Client: The target is a glyoxalase from Pseudomonadota, possibly just one domain of it.

Target sequence: MTPNGDWTFDHVNFHVASDAPILKFFADVLGWKPGPRPAFPFSGTWLYQHDDALIHLVDAEGDQPELVFSHICFRTQQEAADVLAKVRASGMPYQVRRHPERAVAQIFVQMPGAIVLELEARLSGPLEEARDY

Starting nanobody sequence: QVQLVESGGGLVQPGGSLRLSCAASGFSFSYFNMYWVRQAPGKGPEWLSHMSASGSSAKYTDSVKGRFTISRDNAKNTLYLQMNSLKPDDTAVYYCVAQHEYVPELLYWGQGTQVTVSS

Co-folded model of the target and the binder:
Amino acid sequence: MTPNGDWTFDHVNFHVASDAPILKFFADVLGWKPGPRPAFPFSGTWLYQHDDALIHLVDAEGDQPELVFSHICFRTQQEAADVLAKVRASGMPYQVRRHPERAVAQIFVQMPGAIVLELEARLSGPLEEARDY
Amino acid sequence: QVQLVESGGGLVQPGGSLRLSCAASGFSFSYFNMYWVRQAPGKGPEWLSHMSASGSSAKYTDSVKGRFTISRDNAKNTLYLQMNSLKPDDTAVYYCVAQHEYVPELLYWGQGTQVTVSS
């Protein structure tokens, strides 16, 4: 159990043009295999070590490089409204999504340049800015 | 604050031309795929054209192919739509849409600009 207010690493997200060679690499070298994935409106595969989905793959649409870094996600037990207030104060661009299956909000923050962070926080009440998928 | 501001709409006769612009600010424009989307009264949105983040790839729906040209200038943070041979059926509100090329959850819409093709 993470102390209240702490952040833990959750996953790395990649886009893939073809997942067959990549799936075999993760399975053979790391022992990480496909497992359950929430019902997002885009197709993809989550790769697990035990109960942890450490790699999220999203199937690319159109002509894309074979494998491209998308974003990194950190998770907290803090309430989403409190995290969002801090993100707003930072001035960084962001979007908030309601997780389709869990009581959490996904806050996507665009850092300078190419980097995007996903901040996953507890959602125990209404949050007007959060969009459904 | 993220903004997409369309301009260049207006009233034009059939067969005429218009050039729409979309000025972007408040985000890293060059990392976003760009779209033009139109919505006519009583109809659903029609996704007309796609421009890759780099500007190297452009795609069009059949209804506008050959008549419309999408382009972007990443140095000016601006997207364009050149519309030629306009028809009354092109009458709609035209929106600029930005979506991060590798994080689909980062998606922004402009306010729209009206295009009216009428005698």

Consultant: All the structures and effects here are model predictions, and none has been checked by experiment.

Client: Numbering sequentially along each chain, what does Y31R in the nanobody's CDR1 do?

Consultant: The mutant is a poorer predicted binder than the starting sequence, which remains our working design. Y31 rests against G113 and A114 in a target loop, whereas with arginine the model finds no reliable pose. Those small residues leave backbone exposed, which may suit a flat ring better than a flexible, charged chain.

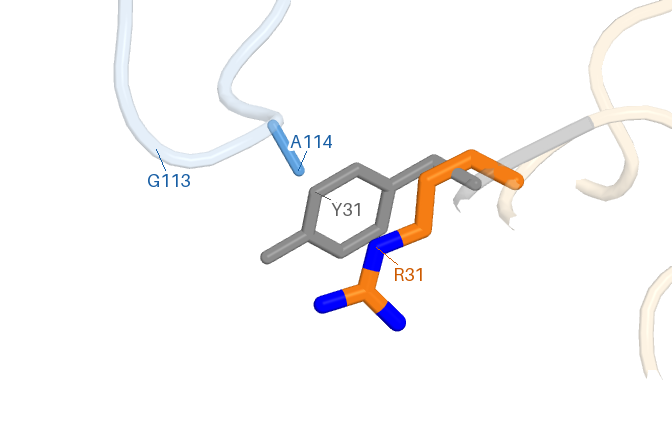
Y31R near target G113 and A114, with the old side chain in gray, the new one in orange and the target's residues in blue. Here and below, any dashes link polar atoms that lie close in one sampled model; the text follows the consensus of the predictions, so the two can differ.

Client: What about Y102S in CDR3?

Consultant: It ranks lower than the working design. Y102 lies against target H15, V68 and S70, and its backbone hydrogen-bonds to H15 and S70. With serine, the placement becomes uncertain. Serine could in principle make the same backbone bonds, so the missing ring is the likely problem.

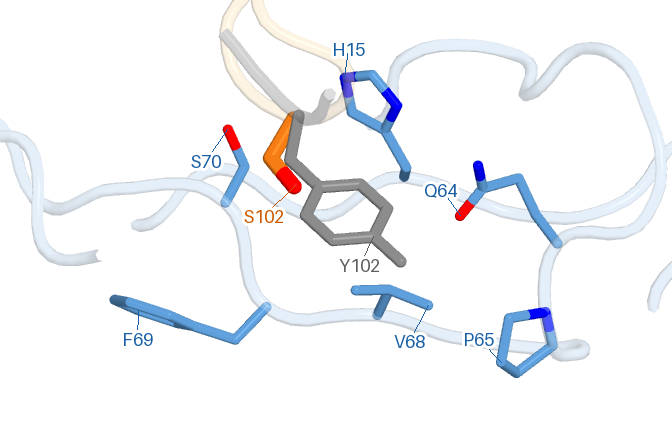
Y102S with target H15, V68, S70 and their neighbours.

Client: How does Y31F fare?

Consultant: By the model, it is less likely to bind. Phenylalanine keeps the ring that covers target G113 and A114, yet the complex has no dependable pose. That suggests the tyrosine hydroxyl matters too, although the contacts don't reveal how.

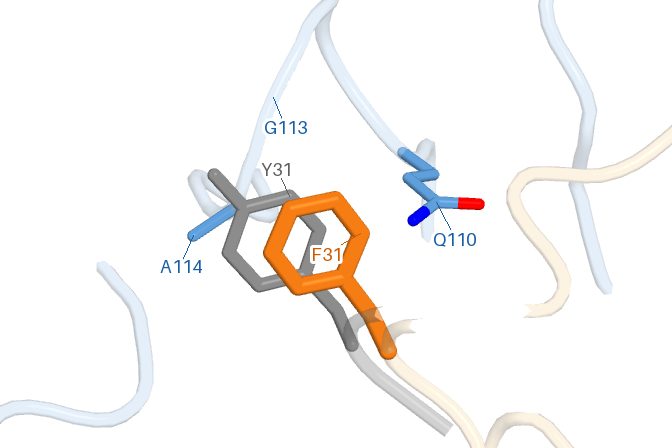
Y31F beside target Q110, G113 and A114.

Client: And L106Q in CDR3?

Consultant: That gives a poorer predicted binder. L106 nestles among Y94, Q95, F108 and V116 on the target's strands, and the glutamine mutant cannot be docked with confidence. The patch is largely hydrophobic, so a polar amide would probably give up water there for little in return.

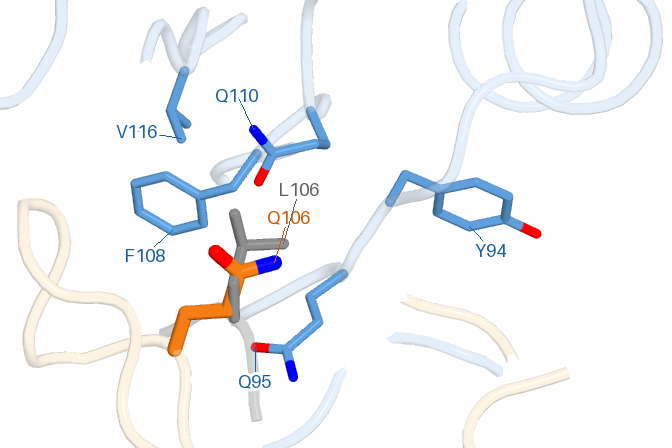
L106Q among target Y94, Q95, F108 and V116.

Client: What happens with K59R in CDR2?

Consultant: It ranks about level with the working design, so we keep K59. Neither lysine nor arginine makes a lasting contact with the target. Exchanging positive side chains at such a position would be expected to change little.

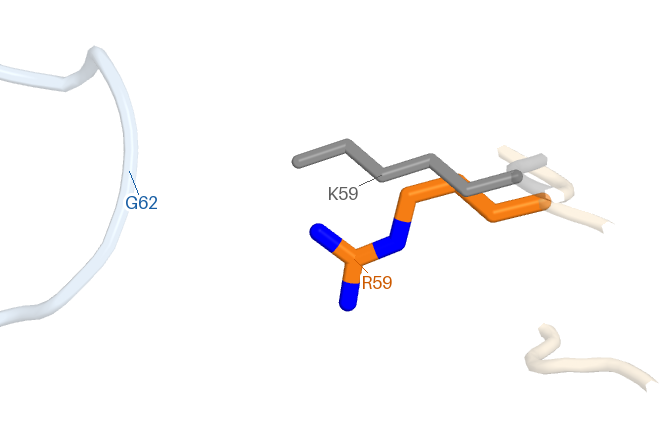
K59R with target G62.

Client: What does F32L in CDR1 do?

Consultant: The mutant is less likely to bind, according to the model. F32 leans on target Q110, and with leucine no clear binding arrangement emerges. Leucine is still hydrophobic, but it lacks the broad, flat face that may help in lying against a glutamine.

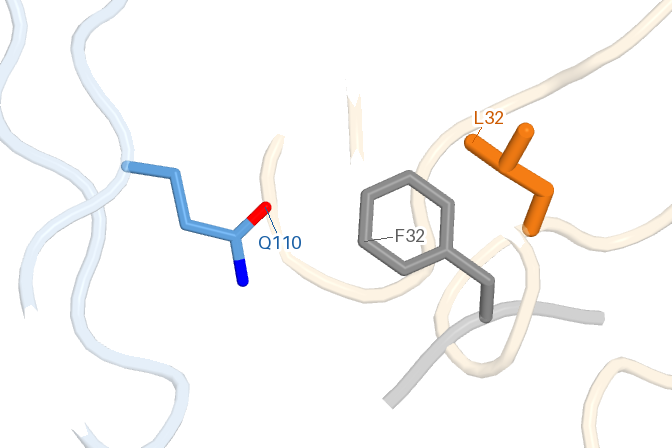
F32L next to target Q110.

Client: And F32I?

Consultant: This one also ranks lower. The model cannot settle on a pose once isoleucine replaces the ring against target Q110. Together with the leucine result, this suggests that hydrophobicity alone is not enough at position 32.

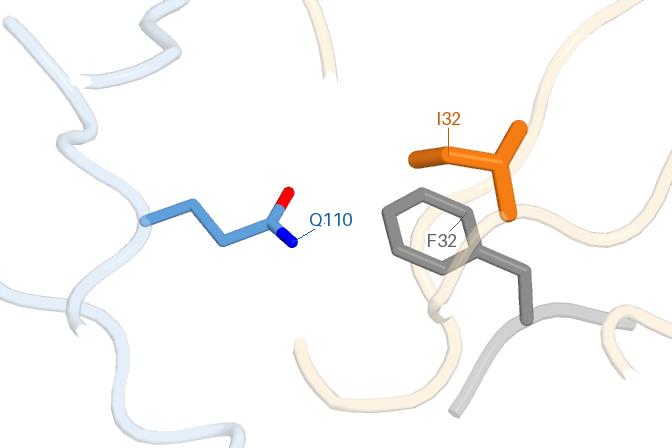
F32I next to target Q110.

Client: How about Y108I, at the end of the nanobody's CDR3?

Consultant: It is a poorer predicted binder. The nanobody's Y108 lies against target Q95, while the isoleucine mutant has no trustworthy placement. A short, branched side chain may be unable to cover the edge of this strand as an aromatic ring does.

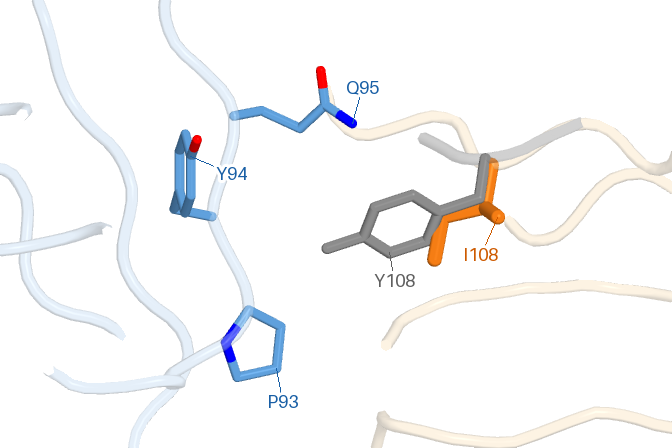
Y108I, laid onto the working design's pose, with target P93, Y94 and Q95.

Client: What comes of E105I in CDR3?

Consultant: The model makes it less likely to bind. E105 touches target R97, F108 and Y133, hydrogen-bonds to Y133, and bonds to R97 through its backbone. With isoleucine the pose is unresolved. Glutamate seems to fit this mixed site by offering a slender stem for the rings and a polar tip, which isoleucine lacks.

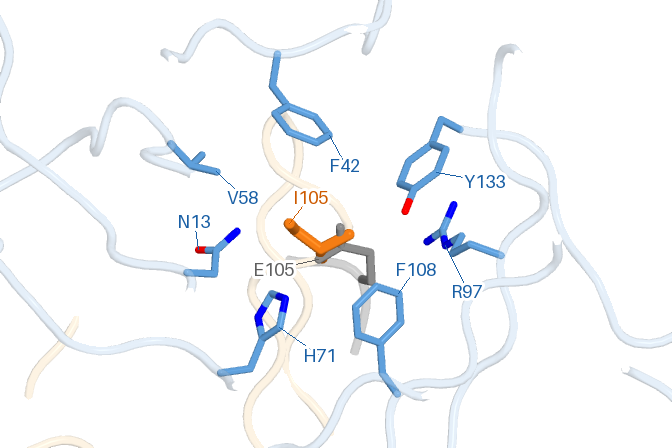
E105I with target R97, F108, Y133 and surrounding residues.

Client: And E101R, in the same loop?

Consultant: It ranks below the working design. E101 only grazes target H15, yet the arginine mutant has no convincing pose. The contacts don't explain this, though reversing the charge might disturb the shape or electrostatics of CDR3.

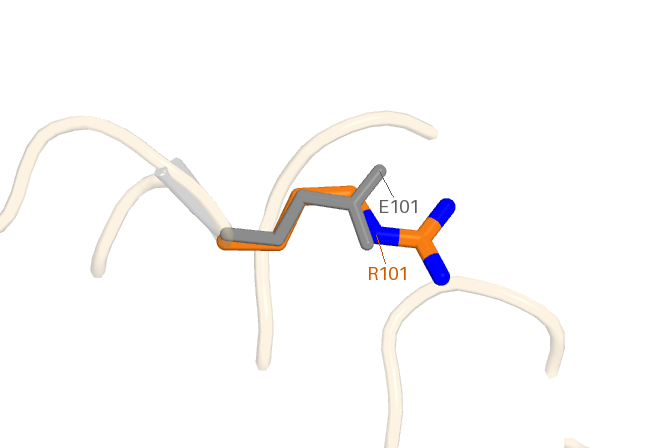
E101R, with no target residue close enough to be drawn.

Client: What does Y31K give?

Consultant: A poorer predicted binder. With lysine in place of the ring on target G113 and A114, the model is unsure where the nanobody sits. Arginine, phenylalanine and lysine all fall short, so this position appears to favor tyrosine's combination of ring and hydroxyl.

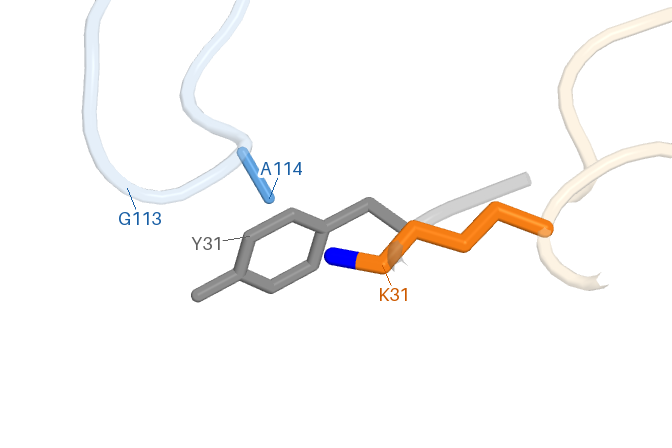
Y31K near target G113 and A114.

Client: What about P104W in CDR3?

Consultant: The mutant is a far better predicted binder and becomes the working design. P104 only skims target H15, F42 and R97, whereas W104 presses against H15, F42, V58 and E61. The large indole plausibly fills a partly hydrophobic space that proline leaves open, and removing proline may also free the backbone.

Other contacts shift as well. The nanobody's F27 now meets target P93, and its Y108 trades packing on Q95 for a hydrogen bond to the backbone of target Y94. Its Y102 stops packing against target S70.

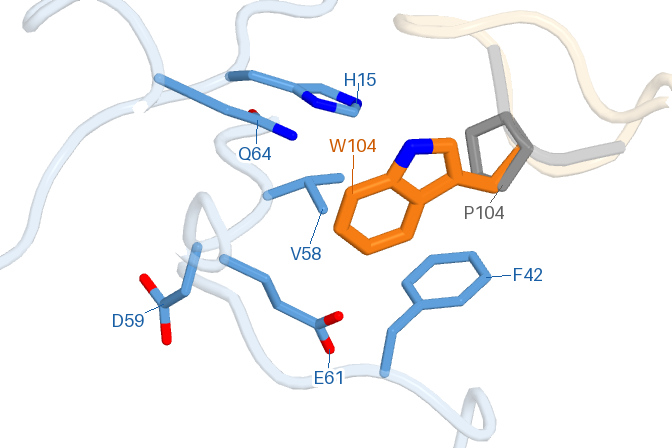
P104W with target H15, F42, V58, E61 and nearby residues.

Client: With W104 in place, how does E105Y do?

Consultant: It ranks far lower than the new working design. E105 sits among target R97, F108 and Y133, and tyrosine there leaves the complex without a credible pose. Tyrosine can hydrogen-bond, but it is bulky and uncharged. Since isoleucine also loses ground, the site probably favors a slim, negative side chain near R97.

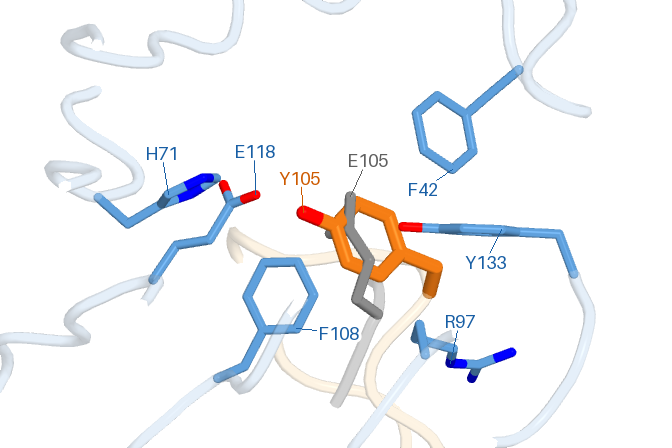
E105Y, laid onto the working design's pose, with target R97, F108, Y133 and their neighbours.

Client: And F32Y?

Consultant: It is about as likely to bind as the working design, by the model, so F32 stays. In the working design F32 only brushes target Q110, while Y32 forms a hydrogen bond to it.

Elsewhere, the nanobody's Y102, V103 and L106 gain packing on target S70, H71 and Y94 respectively. However, V103 slips off S70, and E105 loses its backbone bond to target R97. The gains and losses may simply cancel.

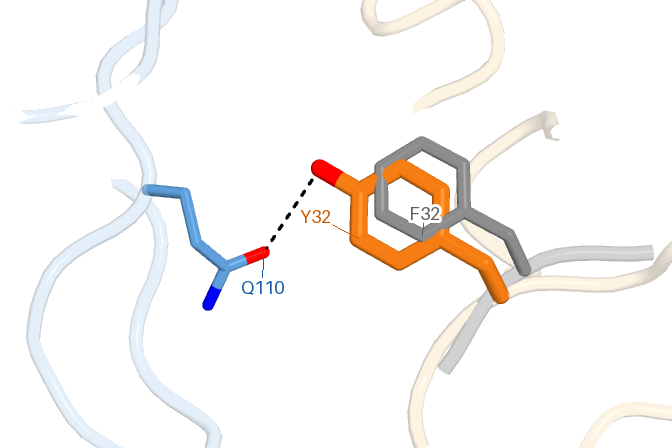
F32Y next to target Q110.

Client: What does Y108F do in the nanobody?

Consultant: It ranks higher, and we carry it forward alongside W104. Y108 hydrogen-bonds to the backbone of target Y94. Phenylalanine gives up that bond and packs against Y94 instead, and the nanobody's L106 regains its contact with the same residue. Taken with the isoleucine result, this suggests that the aromatic ring is what counts here, and that close packing can be worth more than a hydrogen bond.

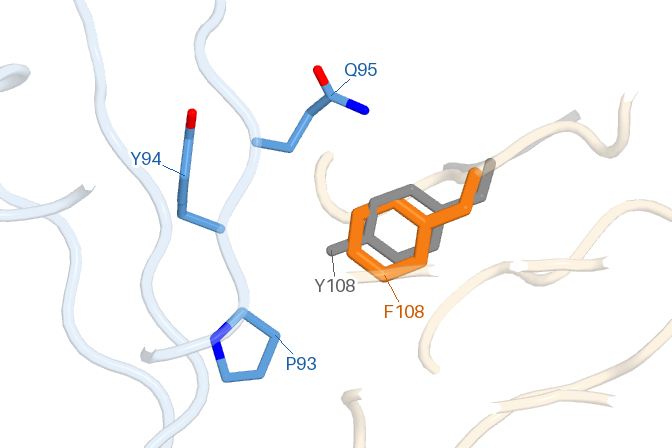
Y108F beside target P93, Y94 and Q95.

Client: How about its neighbour, L107D?

Consultant: By the model this mutant is more likely to bind, so D107 joins the working design. L107 contributes a backbone hydrogen bond to target Q95. Aspartate keeps it and adds salt bridges to target R97 and R131, which probably explains the gain, since leucine has nothing to offer those positive charges.

Along the loop, E101 gains a backbone bond to target Q64 and Y102 settles against Q64 too, while E105 no longer packs on target R97.

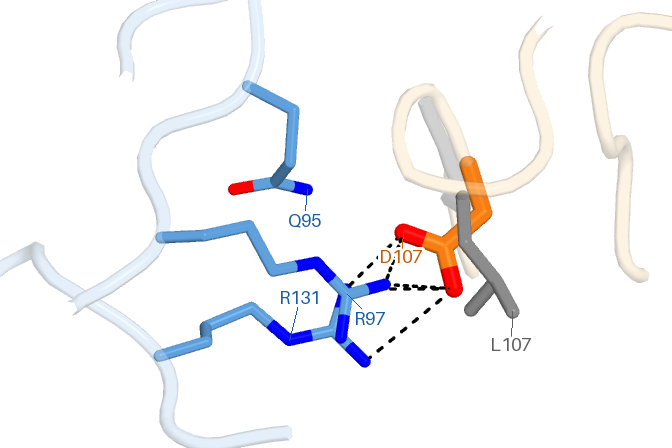
L107D with target Q95, R97 and R131.

Client: What is the effect of F32H?

Consultant: It makes a poorer predicted binder than the working design. F32 now lies against target Q110, and histidine replaces that packing with a hydrogen bond. The nanobody's E105 also recovers its packing on target R97, evidently without making up the difference. As tyrosine is tolerated while leucine, isoleucine and histidine are not, position 32 seems to need a six-membered aromatic ring more than a bond to Q110.

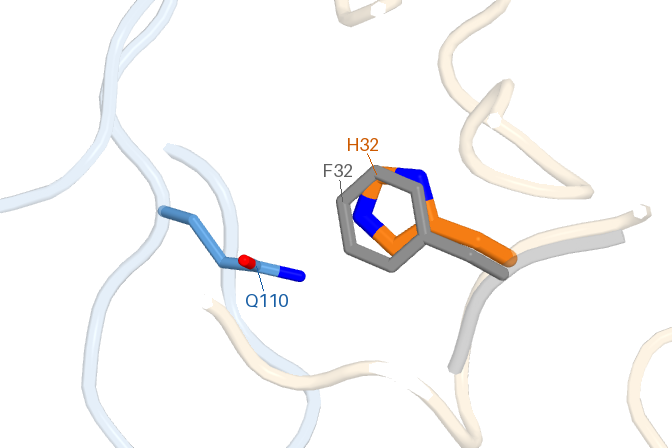
F32H next to target Q110.

Client: And V103I in CDR3?

Consultant: The mutant ranks lower, so V103 stays. Both side chains touch target S70, H71, F108 and V116, but their neighbours in the loop shift. E101 loses its backbone bond to target Q64, and Y102 loses its packing on Q64 and its backbone bond to S70.

In exchange, Y102 packs on target H15, and E105 packs on R97 and hydrogen-bonds to Y133. My inference is that valine already fills the space, so the extra carbon nudges the loop out of its preferred position.

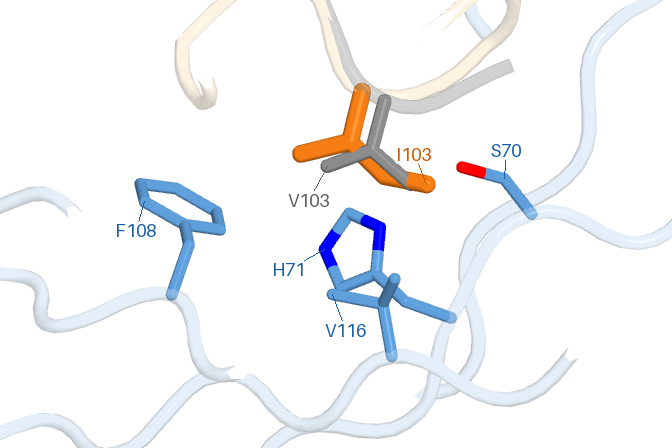
V103I among target S70, H71, F108 and V116.

Client: Which design is best overall?

Consultant: The one carrying P104W, Y108F and L107D. It is a far better predicted binder than the starting nanobody, and the model is confident in its interface.

Final sequence: QVQLVESGGGLVQPGGSLRLSCAASGFSFSYFNMYWVRQAPGKGPEWLSHMSASGSSAKYTDSVKGRFTISRDNAKNTLYLQMNSLKPDDTAVYYCVAQHEYVWELDFWGQGTQVTVSS

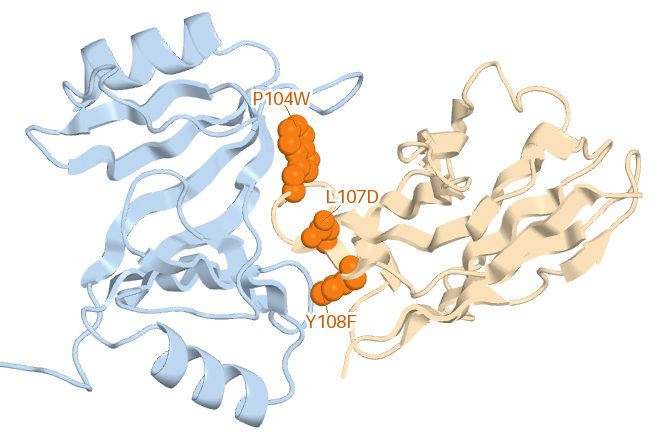
The final complex, with the target in pale blue, the nanobody in pale orange and the side chains that differ from the start as orange spheres.

Client: So what does this target want from a binder?

Consultant: The predictions favor an interface carried mainly by CDR3, laid across the target's strands. The largest gain comes from a big aromatic side chain, W104, against target H15, F42, V58 and E61. Nearby, they favor compact V103 and hydrophobic L106 on target F108 and V116, the ring of Y102 against target Q64 and V68, and the nanobody's F108 on target Y94.

Near the target's arginines they favor acidic side chains, with D107 pairing with R97 and R131, and E105 lying among F42, F108 and Y133. Backbone hydrogen bonds from CDR3 to target H15, Q64, S70, Q95 and R97 appear to hold the loop in register. In CDR1, the preference is for tyrosine at 31 over target G113 and A114, and phenylalanine or tyrosine at 32 against Q110.

The predictions argue against shrinking the rings at nanobody positions 32, 102 and 108, or replacing Y31, even with phenylalanine. They also disfavor glutamine at 106, isoleucine or tyrosine at 105, arginine at 101 and extra bulk at 103. An added hydrogen bond is not enough on its own: the modelled gains come with filling open space, packing rings closely and matching the target's charges.